# Substitution by substitution: a nanobody against a bacterial DNA repair protein

The target was a DNA repair protein from Pseudomonadota, or possibly one domain of it: MNTMTVDDFHATIEFDPELDMFRGEILGLNGGADFYGKNPKELRTELKRSLQTFLDVCKEKGIEPRRHIA

The starting binder was a nanobody (VHH): QVQLQESGGGLVQAGGSLRLSCAASGQTFGIILMGWFRQAPGKEREFVALIYWSSGSTYYADSVQGRFTISRDNAETTVYLQMNSLKPEDTAVYYCAAIQGRPFGDRGPSRYWGQGTQVTVSS

The site on the target spanned strands (including M21, E25, D34 and Y36), loops (E18, L19 and N30 to G32) and helical surface (E42, E46, R49, F54 and V57). Residues are numbered sequentially along each chain, with no antibody numbering scheme.

All structures and binding effects here were computed, and only experiments could confirm them. A script chose the substitutions, and each variant was compared with the baseline, the best design up to that point. The first baseline was the starting nanobody, which could not be placed reliably on the target.

## 1. Y52->S and I99->V

Together, Y52->S in CDR2 and I99->V in CDR3 left computed binding about level. The binder's new serine hydrogen-bonded to target E46, and its valine rested against target L19 and Y36. These reasonable-looking contacts brought no predicted advantage, so the baseline stood.

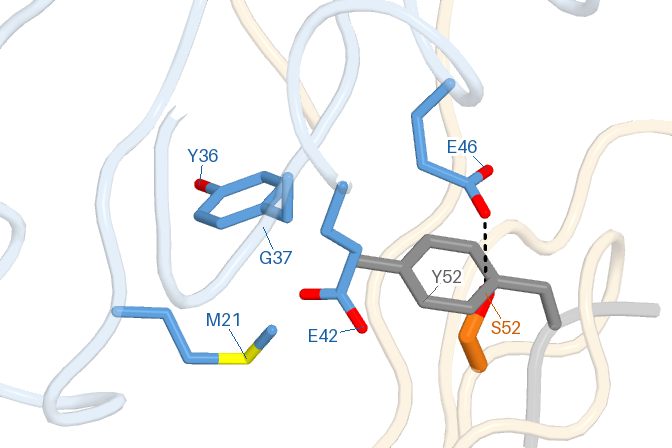
Y52->S near target M21, Y36, E42 and E46, with the old side chain in gray, the new one in orange and target residues in blue. In every panel, a dashed line is a polar contact in that particular model; the description keeps to bonds found in a majority of the models.

## 2. F104->I and R111->M

The CDR3 pair F104->I and R111->M was predicted to weaken binding. It replaced an aromatic ring with a branched side chain and removed a positive charge. Neither design had a dependable placement, so contacts could not explain the drop. The pair was discarded.

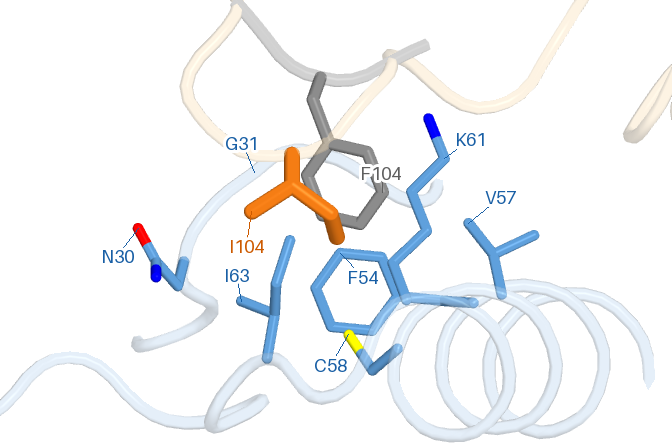
F104->I beside target F54, V57, C58 and I63.

## 3. F104->I

Alone, F104->I made little difference to computed binding and was not kept. The binder's position remained uncertain, but the comparison suggested that R111->M had been the costly half of the previous pair.

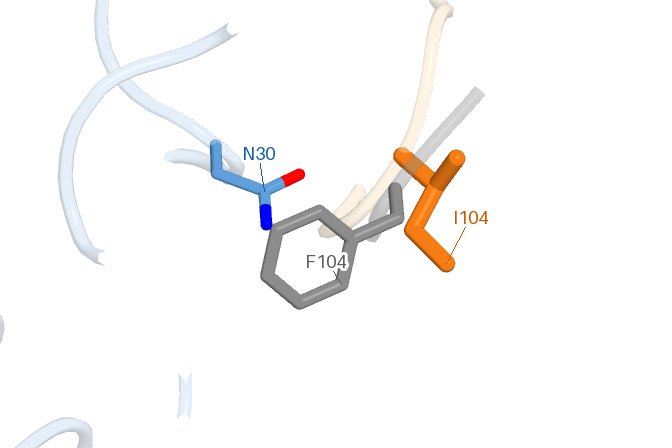
F104->I near target N30, with the old binder laid onto the new pose.

## 4. R102->K

With R102->K in CDR3, computed binding stayed roughly where it was. Lysine preserved the positive charge, and the model still could not settle on a placement. The baseline was unchanged.

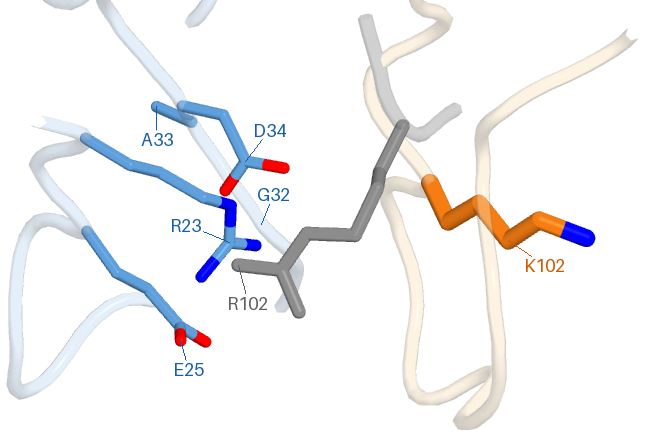
R102->K near target R23, E25 and D34.

## 5. S54->T

S54->T in CDR2 was expected neither to help nor to hurt. Threonine kept the hydroxyl and added a methyl group, but no trustworthy interface emerged. Serine stayed.

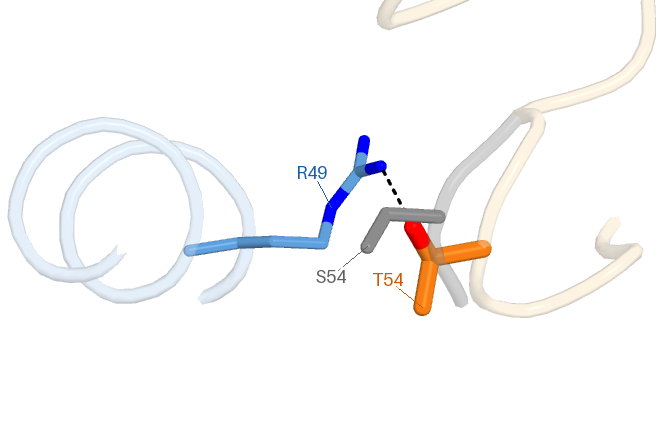
S54->T beside target R49.

## 6. G108->L

G108->L in CDR3 was about neutral for computed binding. Replacing glycine adds bulk and restricts the backbone, yet the complex remained poorly defined and the substitution was set aside.

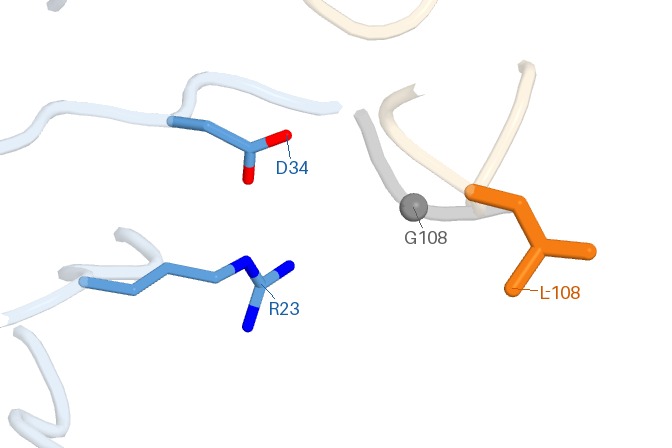
G108->L near target R23 and D34.

## 7. Y52->F

Computed binding hardly moved with Y52->F, which removed a hydroxyl from CDR2. The phenylalanine ring lay against target M21, Y36 and E46. As in variant 1, a change here came with identifiable contacts but did not displace the baseline.

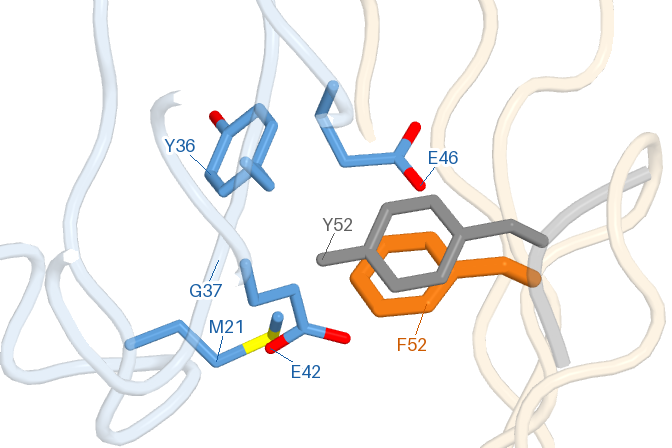
Y52->F among target M21, Y36, E42 and E46.

## 8. R111->D

R111->D reversed a charge in CDR3, and computed binding went down. There were no reliable contacts to compare, although an acidic residue would plausibly be unwelcome near this target's many acidic side chains. Arginine was retained.

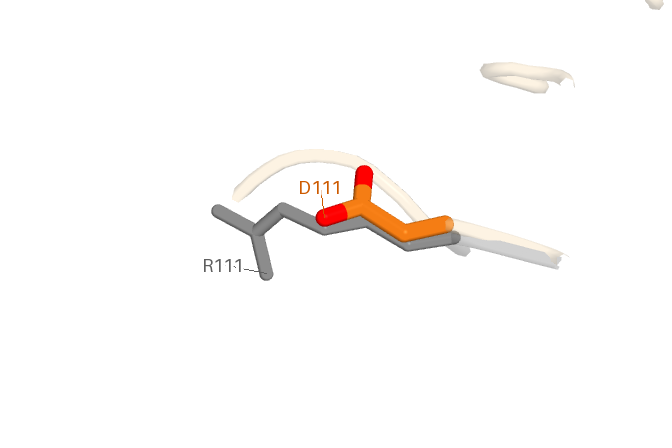
R111->D, with the old binder laid onto the new pose and no target residue close enough to draw.

## 9. R111->A

Trimming the same residue with R111->A was expected to hurt, and was not adopted. The placement was again uncertain. Methionine, aspartate and alanine had now all appeared in poorer variants, suggesting that losing arginine mattered more than what replaced it.

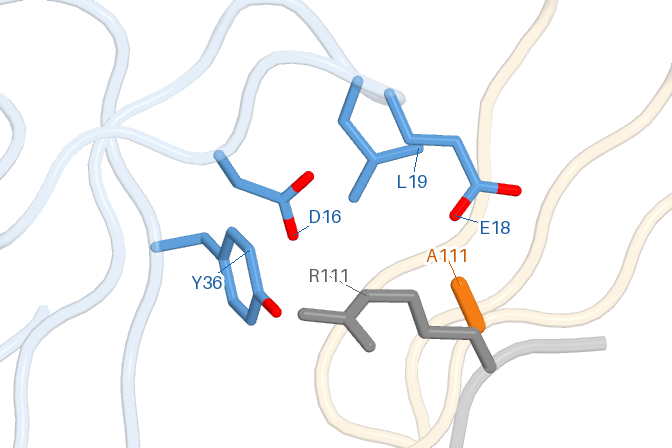
R111->A near target D16, E18, L19 and Y36.

## 10. Y52->L

Y52->L in CDR2 was predicted to strengthen binding, and it became the new baseline. The binder now had a credible placement, with leucine against target E46.

Neither phenylalanine nor serine (tested with I99->V) had given this gain. A medium-sized aliphatic side chain may have fitted better than a ring or a small polar group, though the contacts alone did not show why.

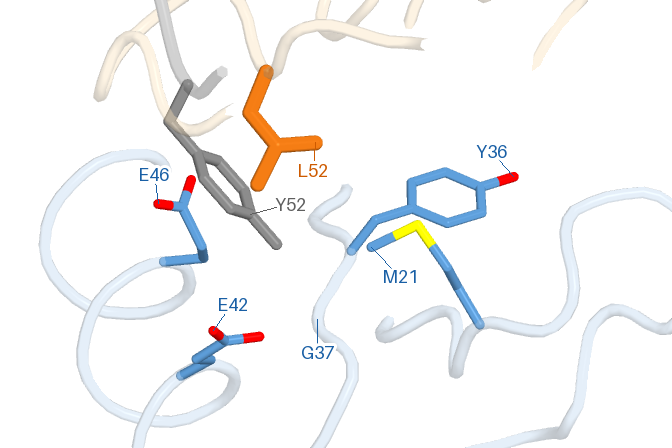
Y52->L near target M21, Y36, E42 and E46.

## 11. P103->Y, D106->R and P109->A

Computed binding went up when P103->Y, D106->R and P109->A entered CDR3 together, and all three were carried forward. Binder P103 had only grazed target N30, G31 and G32. Tyrosine made a backbone-to-backbone hydrogen bond with target G32 and leaned on target T53 and F54.

Binder position 106 had no consistent contact before or after. A109 kept the proline's contact with target D34 but lost target R23, while binder L50 picked up target L19. Proline lacks a backbone NH and constrains a loop, so removing the prolines may have helped CDR3 pair with the target. No substitution could be credited individually.

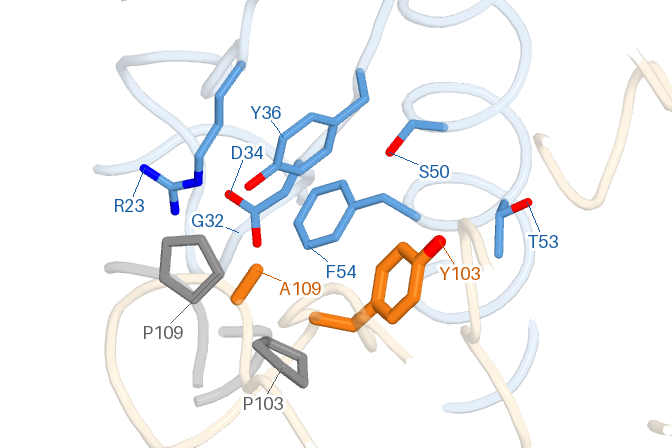
P103->Y and P109->A near target R23, G32, D34, T53 and F54.

## 12. Y59->G, G108->R and A109->V

Combining Y59->G in CDR2 with G108->R and A109->V in CDR3 was predicted to weaken binding. Binder Y59 had lain against target M21, K38 and E42 and hydrogen-bonded to E42. Glycine did none of this.

Binder G108 had skimmed target R23 and D34, whereas arginine found no lasting partner, and V109 still touched D34. Contact with target L19 passed from binder L50 to I99. Losing the tyrosine seemed the likeliest cause, though it was not isolated. The baseline held.

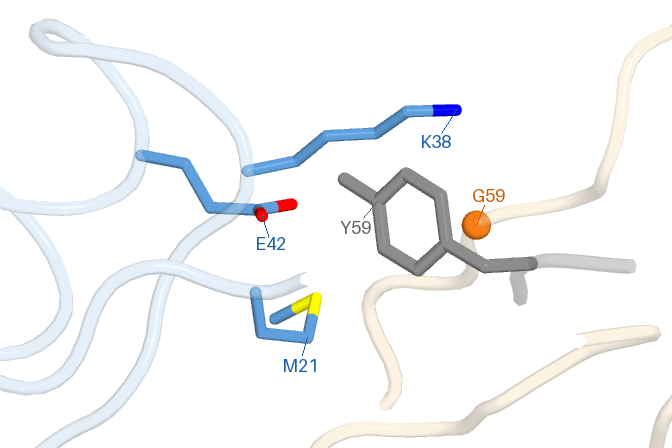
Y59->G beside target M21, K38 and E42.

## 13. I32->W and S54->Y

With I32->W in CDR1 and S54->Y in CDR2, computed binding went down sharply, and the pair was rejected. Binder I32 had sat against target D34, F35 and Y36, and binder S54 had hydrogen-bonded to target R49. The variant could no longer be placed reliably. One or both large rings probably crowded a close-fitting surface.

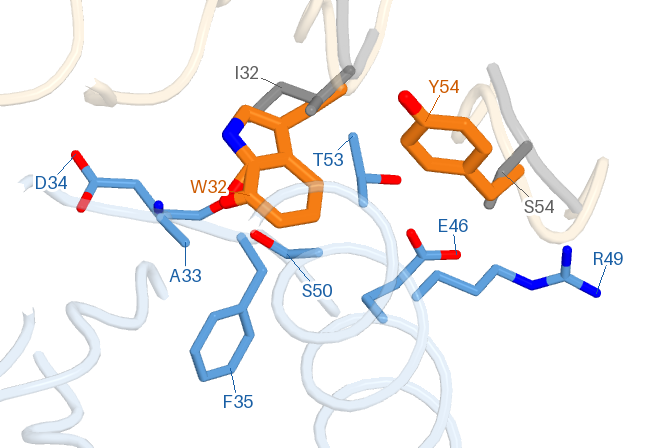
I32->W and S54->Y near target D34, F35, E46 and R49.

## 14. F29->Y and Y59->W

F29->Y in CDR1 with Y59->W in CDR2 was expected to hurt badly. Binder F29 had contacted target T53 and V57, but tyrosine only brushed V57. Tryptophan at binder position 59 kept target M21 and K38 while losing E42 and its hydrogen bond.

Binder L52 also lost target E42, and the hydrogen bonds from binder S54 to target R49 and binder Y103 to target G32 disappeared. Such scattered losses suggested that the whole binder had shifted. Neither substitution was kept.

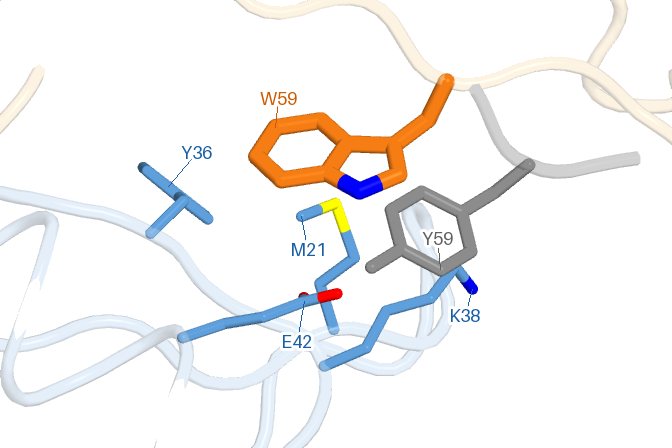
Y59->W near target M21, Y36, K38 and E42.

## 15. F29->S and L50->I

Computed binding fell with F29->S in CDR1 and L50->I in CDR2, leaving the baseline in place. Serine gave up the phenylalanine's contacts with target T53 and V57, while isoleucine touched target L19 and M21 as leucine had.

Binder R102 gained a contact with target E25, but CDR2 loosened: L52 and S57 lost their interactions with target E42, and S54 lost its bond to target R49. Either substitution could have contributed.

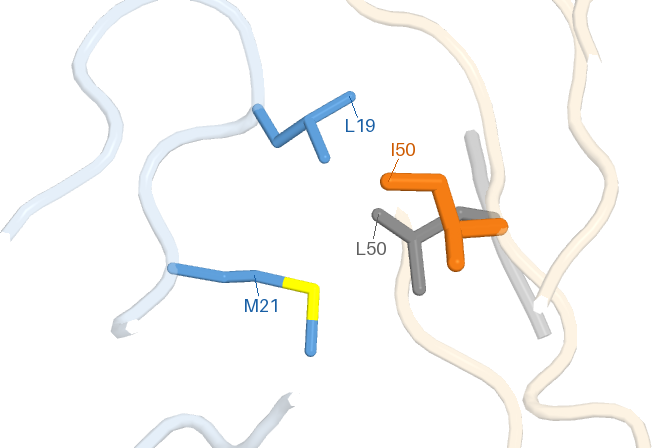
L50->I beside target L19 and M21.

## 16. S57->T and R102->G

S57->T in CDR2 and R102->G in CDR3 were together predicted to strengthen binding, and became part of the baseline. Both sites actually lost interactions. Threonine dropped the serine's hydrogen bond to target E42, and glycine gave up the arginine's salt bridge with target E25 while preserving a backbone hydrogen bond to target D34.

Elsewhere, binder G105 formed a backbone-to-backbone hydrogen bond with target N30, binder F104 reached target K61, and binder S55 met target R49. Binder F29 lost target V57, and binder L52 lost target M21 and E42. Glycine's flexibility may have let CDR3 settle better, though the substitutions were not tested separately.

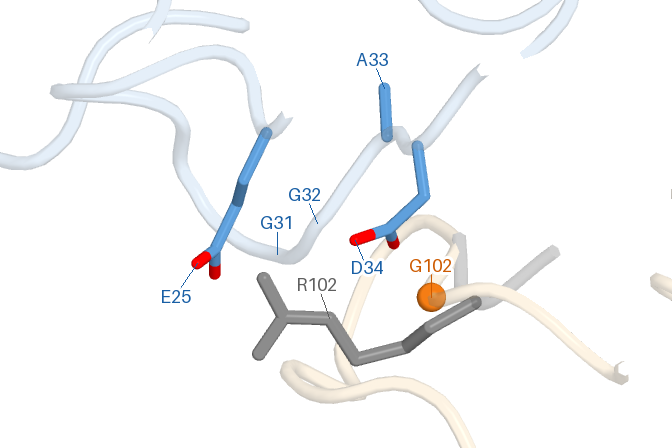
R102->G near target E25, G32 and D34.

## 17. L50->G and F104->I

Pairing L50->G in CDR2 with F104->I in CDR3 sent computed binding up, and both were kept. Glycine surrendered the leucine's contacts with target L19 and M21, but binder F47 now reached L19 and binder L33 reached M21. Binder S54 gained a hydrogen bond to target E46.

Isoleucine retained target F54, V57 and I63 and exchanged K61 for C58, a largely hydrophobic setting suited to its side chain. F104->I had been neutral in the starting design, so the gain may have come from the room left by glycine, the remodelled CDR3, or both.

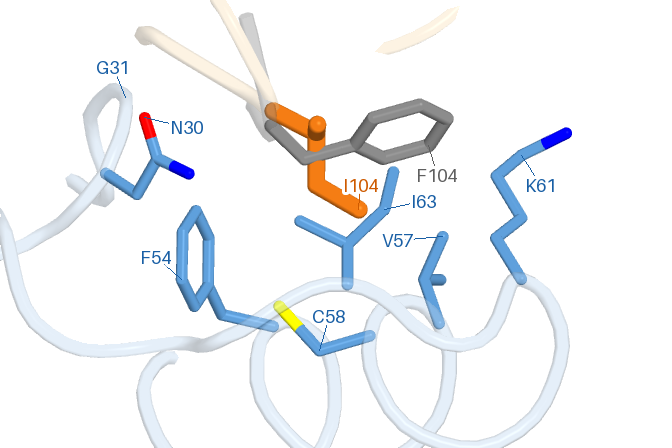
F104->I among target F54, V57, C58, K61 and I63.

## The final design and what the target favors

Variant 17 was the best design overall: QVQLQESGGGLVQAGGSLRLSCAASGQTFGIILMGWFRQAPGKEREFVAGILWSSGTTYYADSVQGRFTISRDNAETTVYLQMNSLKPEDTAVYYCAAIQGGYIGRRGASRYWGQGTQVTVSS

It carried L50->G, Y52->L, S57->T, R102->G, P103->Y, F104->I, D106->R and P109->A. Its predicted binding was far stronger than at the start, although the modelled interface was only moderately confident.

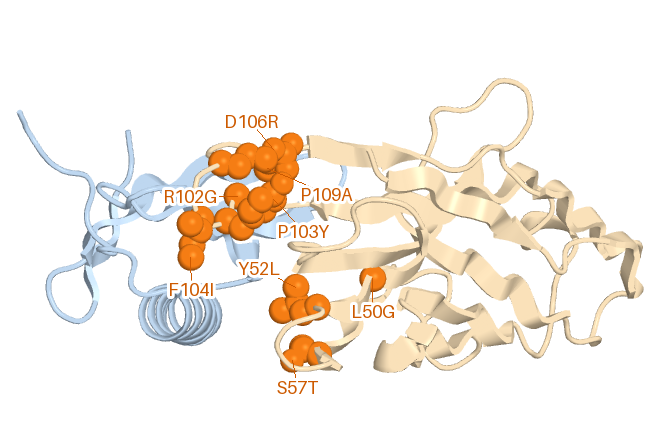
The final complex, with the target in pale blue, the binder in pale orange and side chains that differ from the start as orange spheres.

The predictions favored a CDR3 able to bond through its backbone. Binder G102 bonded to target D34, binder Y103 and R106 to target G32, and binder G105 to target N30. Alongside them, hydrophobic I104 occupied the target patch formed by F54, V57, C58 and I63.

Target L19, M21 and Y36 offered another nonpolar surface, covered by binder I32, L33, F37, F47 and I99. In CDR2, the predictions favored leucine at 52, small hydroxyl side chains at 54 and 55 facing target E46, and tyrosine at 59 bonding to target E42.

The target's acidic residues paired with arginines. Binder R111 bridged target D16 and E18 and hydrogen-bonded to target Y36, which may explain why every variant replacing it fared worse. Binder R45 also paired with target E18, and binder R107 with target E25, though R107 sat near the like-charged target R67.

The predictions argued against removing binder R111 and, less firmly because those substitutions came in groups, against replacing Y59 or F29 or putting large rings at 32 and 54. They favored compact hydrophobic side chains, well-placed arginines and a CDR3 backbone free to meet the target's own.